# Antibody recognition of an Imm63 family immunity protein

Target, a Clostridium Imm63 family immunity protein (possibly a single domain of it): MKKSAYHYVISEKRQEIKHQVTKNLDELLYSTFKYITFEMACDYEVRNRMEGQDFRRLLFNKQLELINLISEEFSLLLKTEIEVILKKYPFKD

Starting Fv, with heavy (HC) and light (LC) chains each numbered sequentially: VH: EVQLVQSGAEVKKPGESLRISCKGSGYTSTSYWTSWVRQMPGKGLEWMGRIYLDDSVTNYSPSFQGHVTLSADKSISTAYLQWSSLKASDTAIYYCARGDLGSGPFLLSWGQGTLVTVSS VL: DIQMTQSPSSLSASVGDRVTITCRASQSDYGYQNWYQQKPGKAPKLLIYAQSFLQSGVPSRFSGRLSGTDFTLTISSLQPEDFATYYCQQSYFMTTTFGQGTKVEIK

Backbone model:
Amino acid sequence: MKKSAYHYVISEKRQEIKHQVTKNLDELLYSTFKYITFEMACDYEVRNRMEGQDFRRLLFNKQLELINLISEEFSLLLKTEIEVILKKYPFKD
Amino acid sequence: EVQLVQSGAEVKKPGESLRISCKGSGYTSTSYWTSWVRQMPGKGLEWMGRIYLDDSVTNYSPSFQGHVTLSADKSISTAYLQWSSLKASDTAIYYCARGDLGSGPFLLSWGQGTLVTVSS
Amino acid sequence: DIQMTQSPSSLSASVGDRVTITCRASQSDYGYQNWYQQKPGKAPKLLIYAQSFLQSGVPSRFSGRLSGTDFTLTISSLQPEDFATYYCQQSYFMTTTFGQGTKVEIK
């Protein structure tokens, strides 16, 4: 009983630690790819400026496209952040 | 209401260290860049560098690389600008500024500025 | 490195005048160009972003335009509150550069 319970506690501790490391890496990767894809989307938008609309339409759409190539989950996270931005700063067309 | 509040004016002697701060309020996220901008007396604006609050990743202007240190404490939404050894030529107003939440390469919100005077 | 050359360094104008300030990048760029206004003893204020977009709360007499490596700030009819120093800025990926500034003074 004590030996079996000790092994169970160690196993749960190891799994918890592994989960925390994986989560921190995902957060780091998301941040990294978010601003890399943002810079790439800025370059794209400047070269492909569509007159008569808010420049952020092409910028955000391109960034979402680029980050989705890396991770669909990251694309969903970014979409949520963009929705927050747009509630405060709606498109101006 | 987005605000950047900087620490108060400083009077220092050459060779002393200094850290000044820039605290953000009214933000819903710490996923943003904070830039530091120097303005020497009677002169123009000079971009010094920026730091991402979430992960402390920094980019320095070549003119300031190795001369100052940027750091952040995201738990209190604060960015720092630091000198290990001040010079008289560091006398200036230092502004912090941030872009929009991940969307703009421009300096939307500005702090009130911190005057640093370095004289013997 | 991208250098920003802003001209003129100063100008004198009367209320109602049309004022044009020019900023030239040293090379082709794919970054965003912005304009800031600064009054004595105050922090800079964003006027124009992403070449030609007007920041919220900025009067429509302010406009920005990009042509090649030249971008301009125009004030169509100068008002008393517009006497200030104006800075262009290029934001390029991980760095940014300001122009030298243009002081707009009362004639």

All structures and binding effects were computed from a structure prediction model's assessment of the interface, not measured.

## Around target Tyr35 and Phe55

The first variant combined HC Asp55Asn with LC Ala50Ile. The aspartate had grazed target Ser31 and Tyr35; the alanine had touched Phe55 and made a backbone hydrogen bond to Arg49. Given these replacements, the binder was predicted to bind far worse. No reliable complex emerged, perhaps because isoleucine crowded a close approach, and the starting design remained the reference.

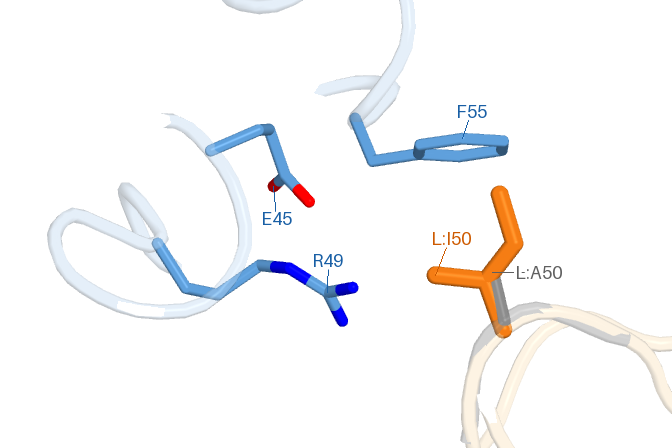
LC Ala50Ile overlaid on the earlier pose near target Glu45, Arg49 and Phe55, with the old side chain gray, the new orange and target residues blue. Here and below, any dashes link polar atoms that lie close in one sampled model; the text goes by what most predictions agree on, which may be fewer bonds.

Next came HC Ser29Phe and Gly102Leu with LC Tyr30Lys and Gly31Ser. Neither HC residue had made steady contact, while the LC pair had met target Arg47 and grazed Val46, respectively. Predicted affinity improved, and this variant became the reference. HC Phe29 reached Val84, Leu102 reached Arg56, and neighboring Leu101 gained Tyr89. The added nonpolar surface plausibly outweighed placing LC Lys30 beside the like-charged Arg47.

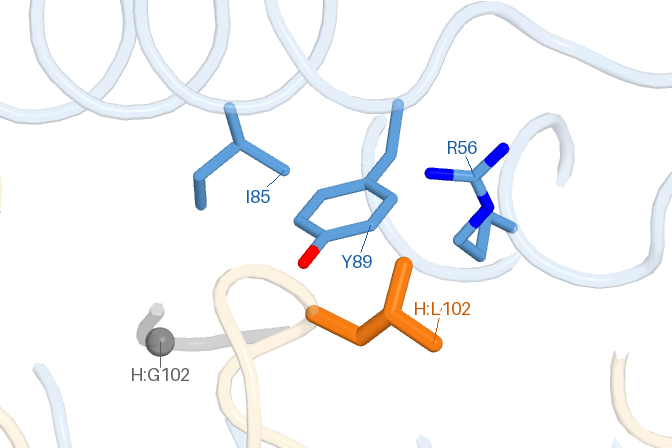
HC Gly102Leu near target Arg56, Ile85 and Tyr89, with the old binder overlaid on the new pose.

HC Trp33Ser and LC Phe53Tyr altered rings that had rested against target Tyr35 and Phe55, respectively. As a result, computed affinity decreased. The new tyrosine hydrogen-bonded to the backbone of target Gln53 and Phe55, but the serine made no steady contact, and HC Asp55 lost its bond to Tyr35. The new bonds apparently could not repay these losses.

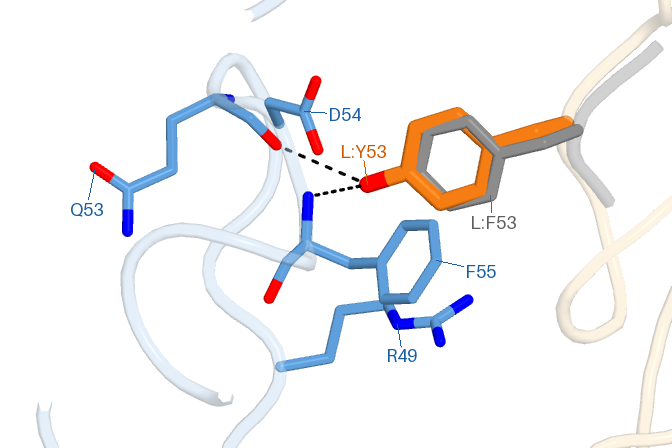
LC Phe53Tyr beside target Arg49, Gln53, Asp54 and Phe55.

## CDR-H3 and the surrounding contacts

HC Ser103Arg and LC Met94Ile replaced a serine lying against target Phe38 and a methionine spanning Tyr35 and Glu39. The predicted verdict was much improved binding, making this the new reference. HC Arg103 lay against Tyr89 and hydrogen-bonded to it, while LC Ile94 only brushed Glu39. HC Leu101 moved from Ile85 and Tyr89 to Tyr35 and Phe38, and HC Ser31 gained a bond to Lys34. Arginine's reach may have let the loop settle better, though neither replacement was tested alone.

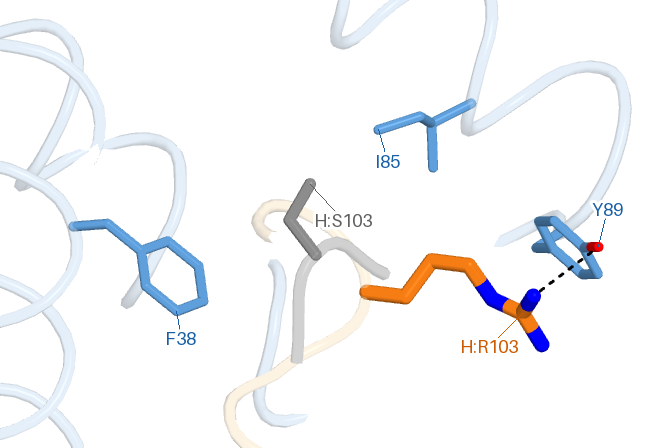
HC Ser103Arg near target Phe38, Ile85 and Tyr89.

HC Leu53Phe, at a position without steady contact, was paired with LC Phe53Tyr, whose original ring touched target Asp54 and Phe55. Against the reference, modelled binding was far weaker. The tyrosine again made its backbone bonds, but HC Tyr52 and Asp54 lost hydrogen bonds to target Ser31, and HC Trp33 left Tyr35. The new phenylalanine found no partner and may have disturbed CDR-H2.

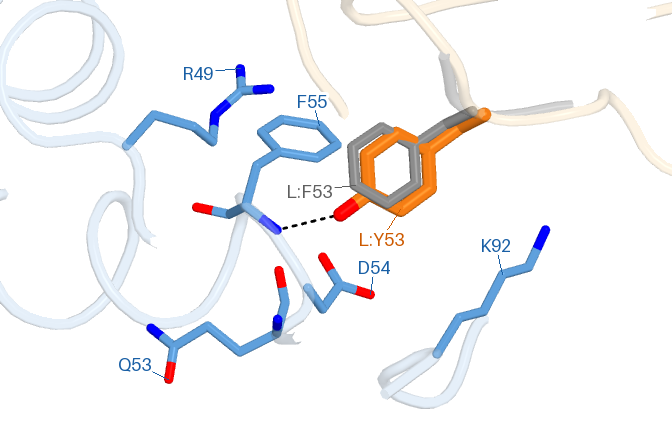
LC Phe53Tyr beside target Gln53, Asp54 and Phe55.

HC Leu102Phe and LC Lys30Tyr changed a leucine nestled among target Glu81, Ile82 and Ile85 and the lysine beside Arg47. Grafting them onto the reference greatly loosened its predicted grip. The phenylalanine kept only Ile85, and HC Arg103 lost its bond to Tyr89. LC Tyr30 still met Arg47 without the charge conflict, suggesting that the rigid HC ring fitted less well than leucine.

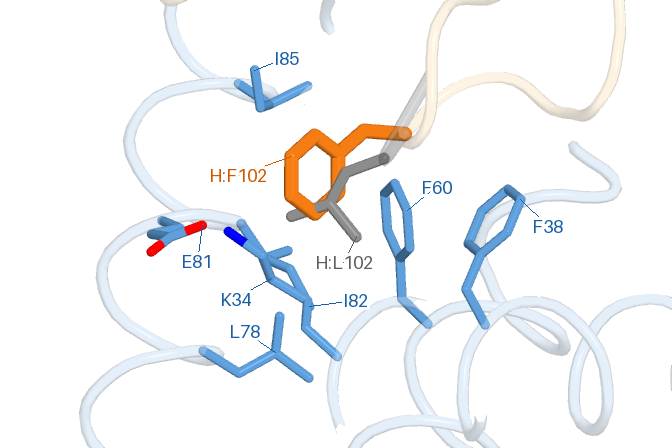
HC Leu102Phe among target Phe38, Glu81, Ile82 and Ile85.

HC Leu101Met came with LC Tyr32Arg. The leucine had touched target Lys34, Tyr35 and Phe38; the tyrosine had covered Cys42, Val46 and Phe55 and hydrogen-bonded to Glu45. So altered, the binder was expected to bind far worse. It could not be placed reliably, possibly because arginine put a charge on a largely nonpolar patch.

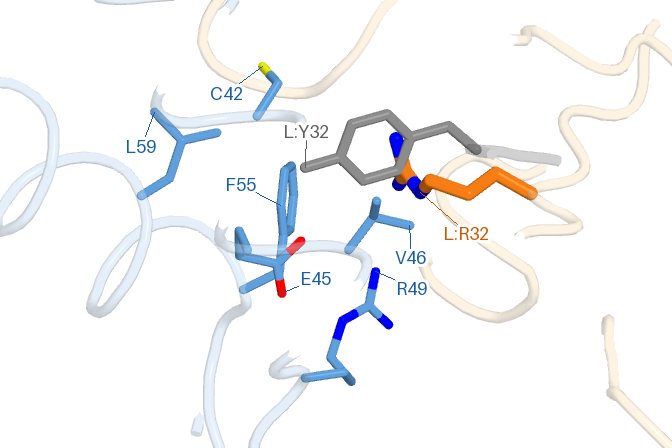
LC Tyr32Arg overlaid on the earlier pose near target Cys42, Glu45, Val46 and Phe55.

Another variant carried HC Trp33Phe and Leu108Glu with LC Lys30Tyr and Phe53Tyr. The tryptophan had touched target Tyr35 and bonded to Glu39, and the leucine had lacked steady contact; the LC residues had met Arg47 and the Asp54–Phe55 pair. Predicted affinity declined. Both tyrosines made additional contacts, but neither new HC residue engaged, and HC Arg50 lost its salt bridge to Glu39. Phenylalanine, like serine earlier, lacked the indole's size and ring NH, which probably mattered.

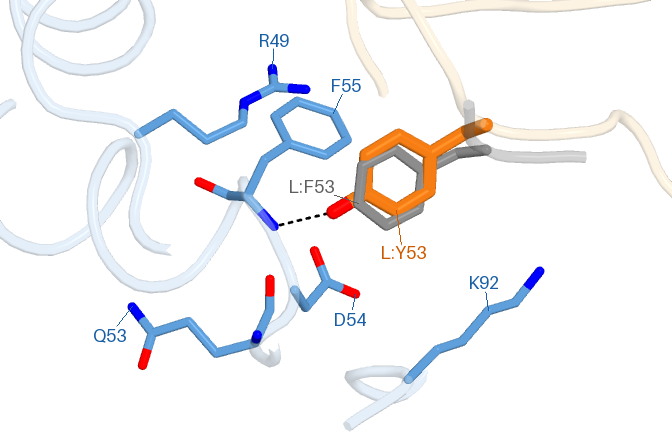
LC Phe53Tyr near target Arg49, Gln53, Asp54 and Phe55.

HC Arg103Val and LC Ser31Leu replaced the arginine bonded to target Tyr89 and a serine skimming Val46. Computed affinity consequently fell steeply. Valine only grazed Phe38 and Leu59, and HC Leu101 lost Tyr35 and Phe38. The new leucine remained peripheral, pointing to the lost arginine as the likelier cause.

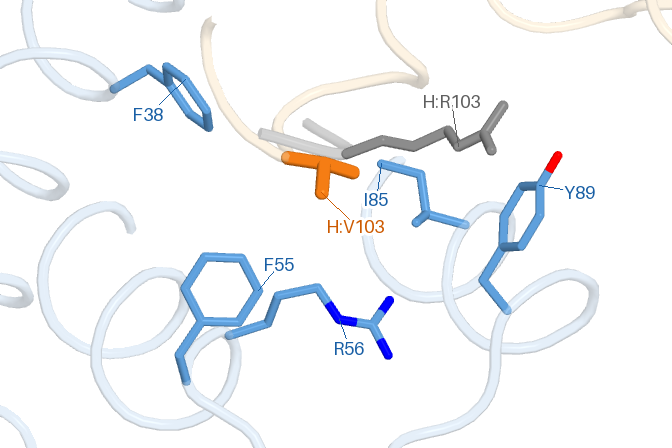
HC Arg103Val near target Phe38, Ile85 and Tyr89.

## Target Ser31–Phe38 and Arg49–Phe55

HC Asp55Glu and Leu101Ile were chemically conservative. The aspartate had hydrogen-bonded to target Thr32 and Tyr35, and the leucine had spanned Lys34, Tyr35 and Phe38. Binding, as modelled, worsened greatly. Glutamate made no steady contact, isoleucine lost Lys34, and neighboring bonds to target Ser31 and Lys34 disappeared. Length and branching seemed to matter even with charge and hydrophobicity preserved.

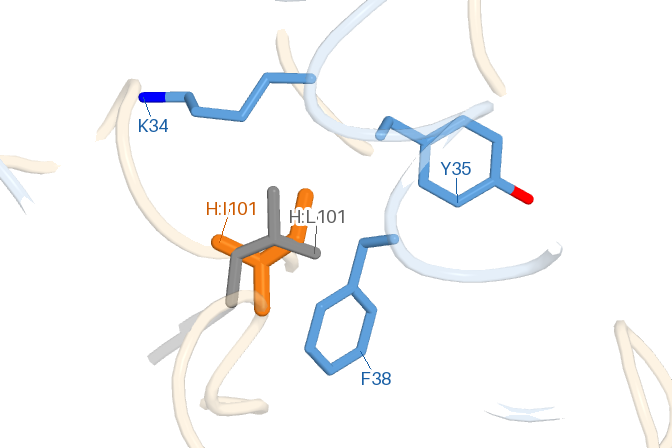
HC Leu101Ile beside target Lys34, Tyr35 and Phe38.

HC Tyr52Asn was joined by LC Ala50Val. The tyrosine had hydrogen-bonded to target Ser31 and leaned on Tyr35, while the alanine had adjoined Arg49 and Phe55. Relative to the reference, predicted binding was much weaker, with no dependable complex. Asparagine's shorter reach or valine's branching could have been responsible.

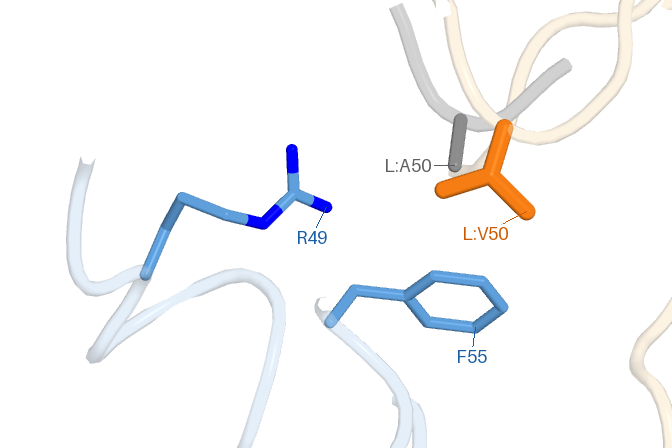
LC Ala50Val near target Arg49 and Phe55.

HC Phe106Tyr accompanied LC Ala50Gly, Gln51Tyr and Tyr92Ser. The phenylalanine and alanine had both touched target Phe55; the glutamine had brushed Val46 and Arg49, and the tyrosine Arg47. Introducing them sharply weakened the expected hold. No trustworthy arrangement remained to explain why, but shrinking the alanine offered no rescue in this combination.

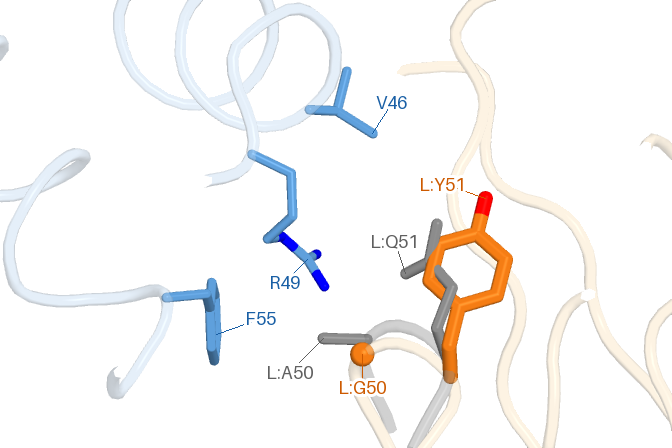
LC Ala50Gly and Gln51Tyr overlaid on the earlier pose near target Val46, Arg49 and Phe55.

HC Gly104Tyr and LC Leu54Glu changed residues that had only skimmed target Phe38 and Lys92, respectively. With them, the antibody was predicted to bind far worse. The model found no convincing docking, perhaps because CDR-H3 needed glycine's small size or backbone freedom.

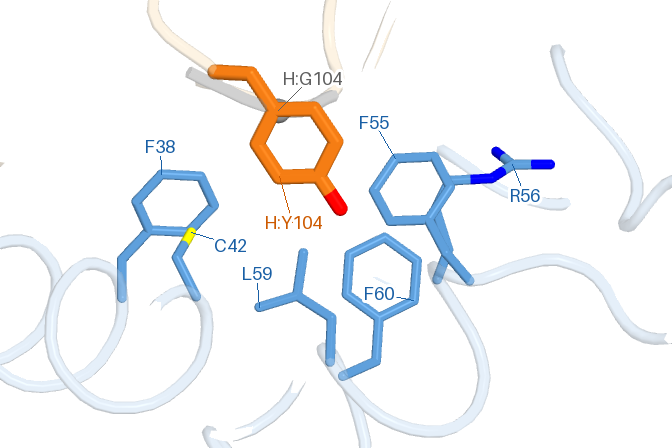
HC Gly104Tyr near target Phe38, Cys42, Phe55 and Leu59.

HC Tyr52Phe removed the hydroxyl from a residue bonded to target Ser31, and LC Ala50Tyr enlarged the residue beside Arg49 and Phe55. For this variant, computed affinity dropped sharply, and its placement was uncertain. Lost hydrogen bonding, crowding or both may have contributed.

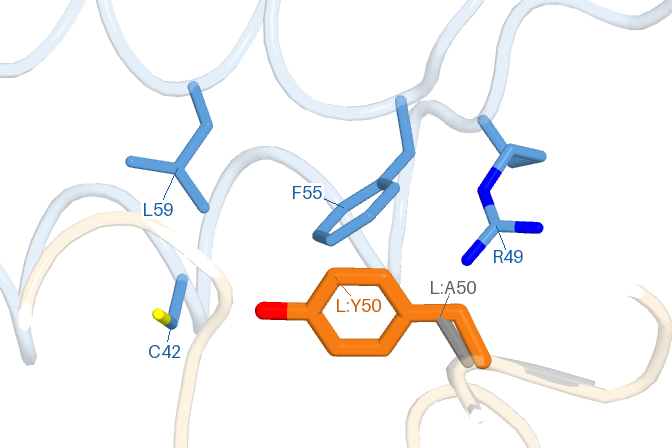
LC Ala50Tyr overlaid on the earlier pose near target Cys42, Arg49, Phe55 and Leu59.

## The central leucines and the flanking loops

HC Leu101Arg and Leu102Phe came with LC Phe53Leu and Tyr92Arg. The leucines had occupied the target's Lys34–Phe38 and Glu81–Ile85 patches, the phenylalanine had met Asp54 and Phe55, and the tyrosine had grazed Arg47. Together they greatly decreased predicted affinity, and the binder shifted. HC Arg101 landed by the like-charged Lys92, HC Phe102 reached Phe38, Leu59 and Phe60, and LC Leu53 kept Phe55. LC Arg92 formed a salt bridge to Glu39 while HC Arg50 lost its own, so the new contacts apparently displaced better ones.

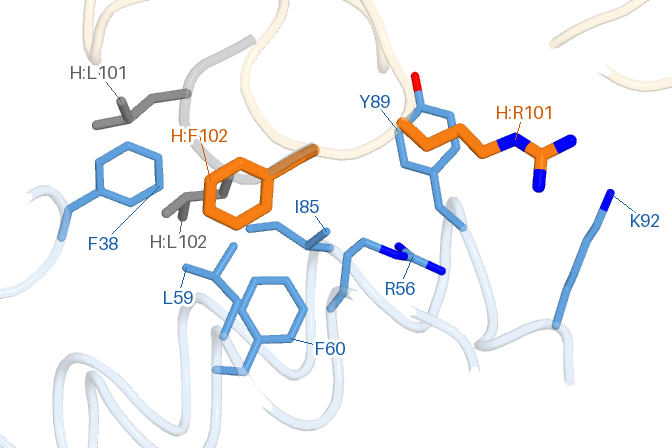
HC Leu101Arg and Leu102Phe near target Phe38, Leu59, Phe60, Tyr89 and Lys92.

HC Asp54Ala was combined with LC Lys30Ser, Phe53Tyr and Thr96Ser. The aspartate had bonded to target Ser31, the lysine had met Arg47, and the phenylalanine had touched Asp54 and Phe55; the threonine had no steady partner. The computed verdict was much poorer binding. LC Ser30 bonded to Asp43 and LC Tyr53 to the target backbone, but alanine could not keep the Ser31 bond, and HC Asp55 lost Tyr35. The CDR-H2 network probably counted for more than these gains.

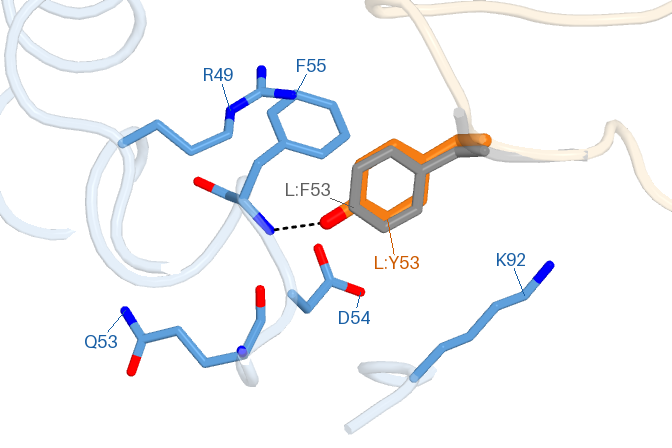
LC Phe53Tyr beside target Gln53, Asp54, Phe55 and Lys92.

HC Tyr52Asn and Phe106Leu were tried with LC Ala50Trp and Phe53Val. The tyrosine had engaged target Ser31 and Tyr35, and the other residues had all touched Phe55. Compared with the reference, binding was predicted to be far weaker, without a credible complex. Disturbing both regions at once may have left too little to orient the antibody.

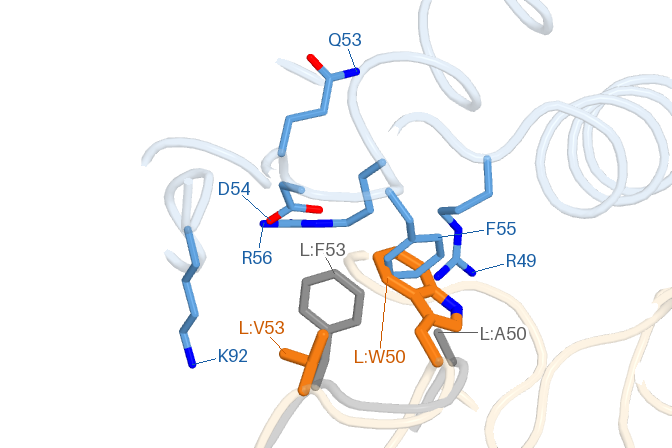
LC Ala50Trp and Phe53Val overlaid on the earlier pose near target Arg49, Asp54 and Phe55.

## The interface as a whole

The best design carried HC Ser29Phe, Gly102Leu and Ser103Arg with LC Tyr30Lys, Gly31Ser and Met94Ile. It was predicted to bind far better than the start, with moderate confidence in the modelled interface.

Final design: VH: EVQLVQSGAEVKKPGESLRISCKGSGYTFTSYWTSWVRQMPGKGLEWMGRIYLDDSVTNYSPSFQGHVTLSADKSISTAYLQWSSLKASDTAIYYCARGDLLRGPFLLSWGQGTLVTVSS VL: DIQMTQSPSSLSASVGDRVTITCRASQSDKSYQNWYQQKPGKAPKLLIYAQSFLQSGVPSRFSGRLSGTDFTLTISSLQPEDFATYYCQQSYFITTTFGQGTKVEIK

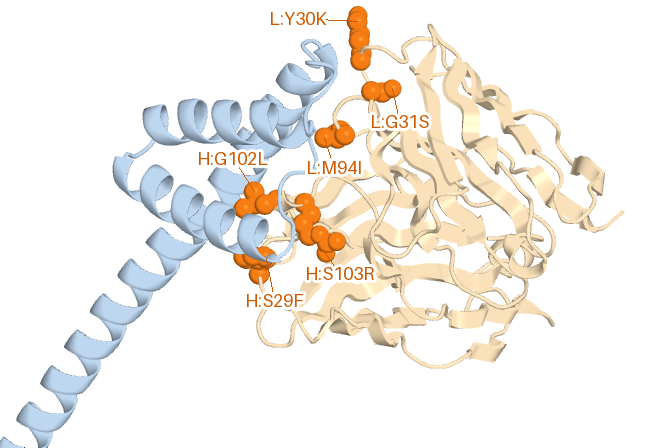
The final complex, with the target pale blue, the binder pale orange and side chains that differ from the start shown as orange spheres.

Because replacements always came in groups, preferences at single positions remained inferences. Along target Ser31–Glu39, the predictions favored precisely sized hydrogen-bonding residues: HC Tyr52, Asp54 and Asp55, with Trp33 against Tyr35 and Arg50 paired with Glu39. In CDR-H3, they favored leucine at 101 against Tyr35 and Phe38, leucine at 102 against Ile82 and Ile85, glycine at 104, and a long arginine at 103 reaching Tyr89. Around target Phe55, they favored the rings of HC Phe106 and LC Tyr32, Tyr49 and Phe53, with a compact LC Ala50.

Changes to avoid, by these predictions, included resizing LC Ala50, shrinking HC Trp33, putting rings at HC 102 or 104, and charging the nonpolar contacts. Extra peripheral hydrogen bonds, such as those from LC Tyr53, never compensated for losses around target Ser31 and Tyr35.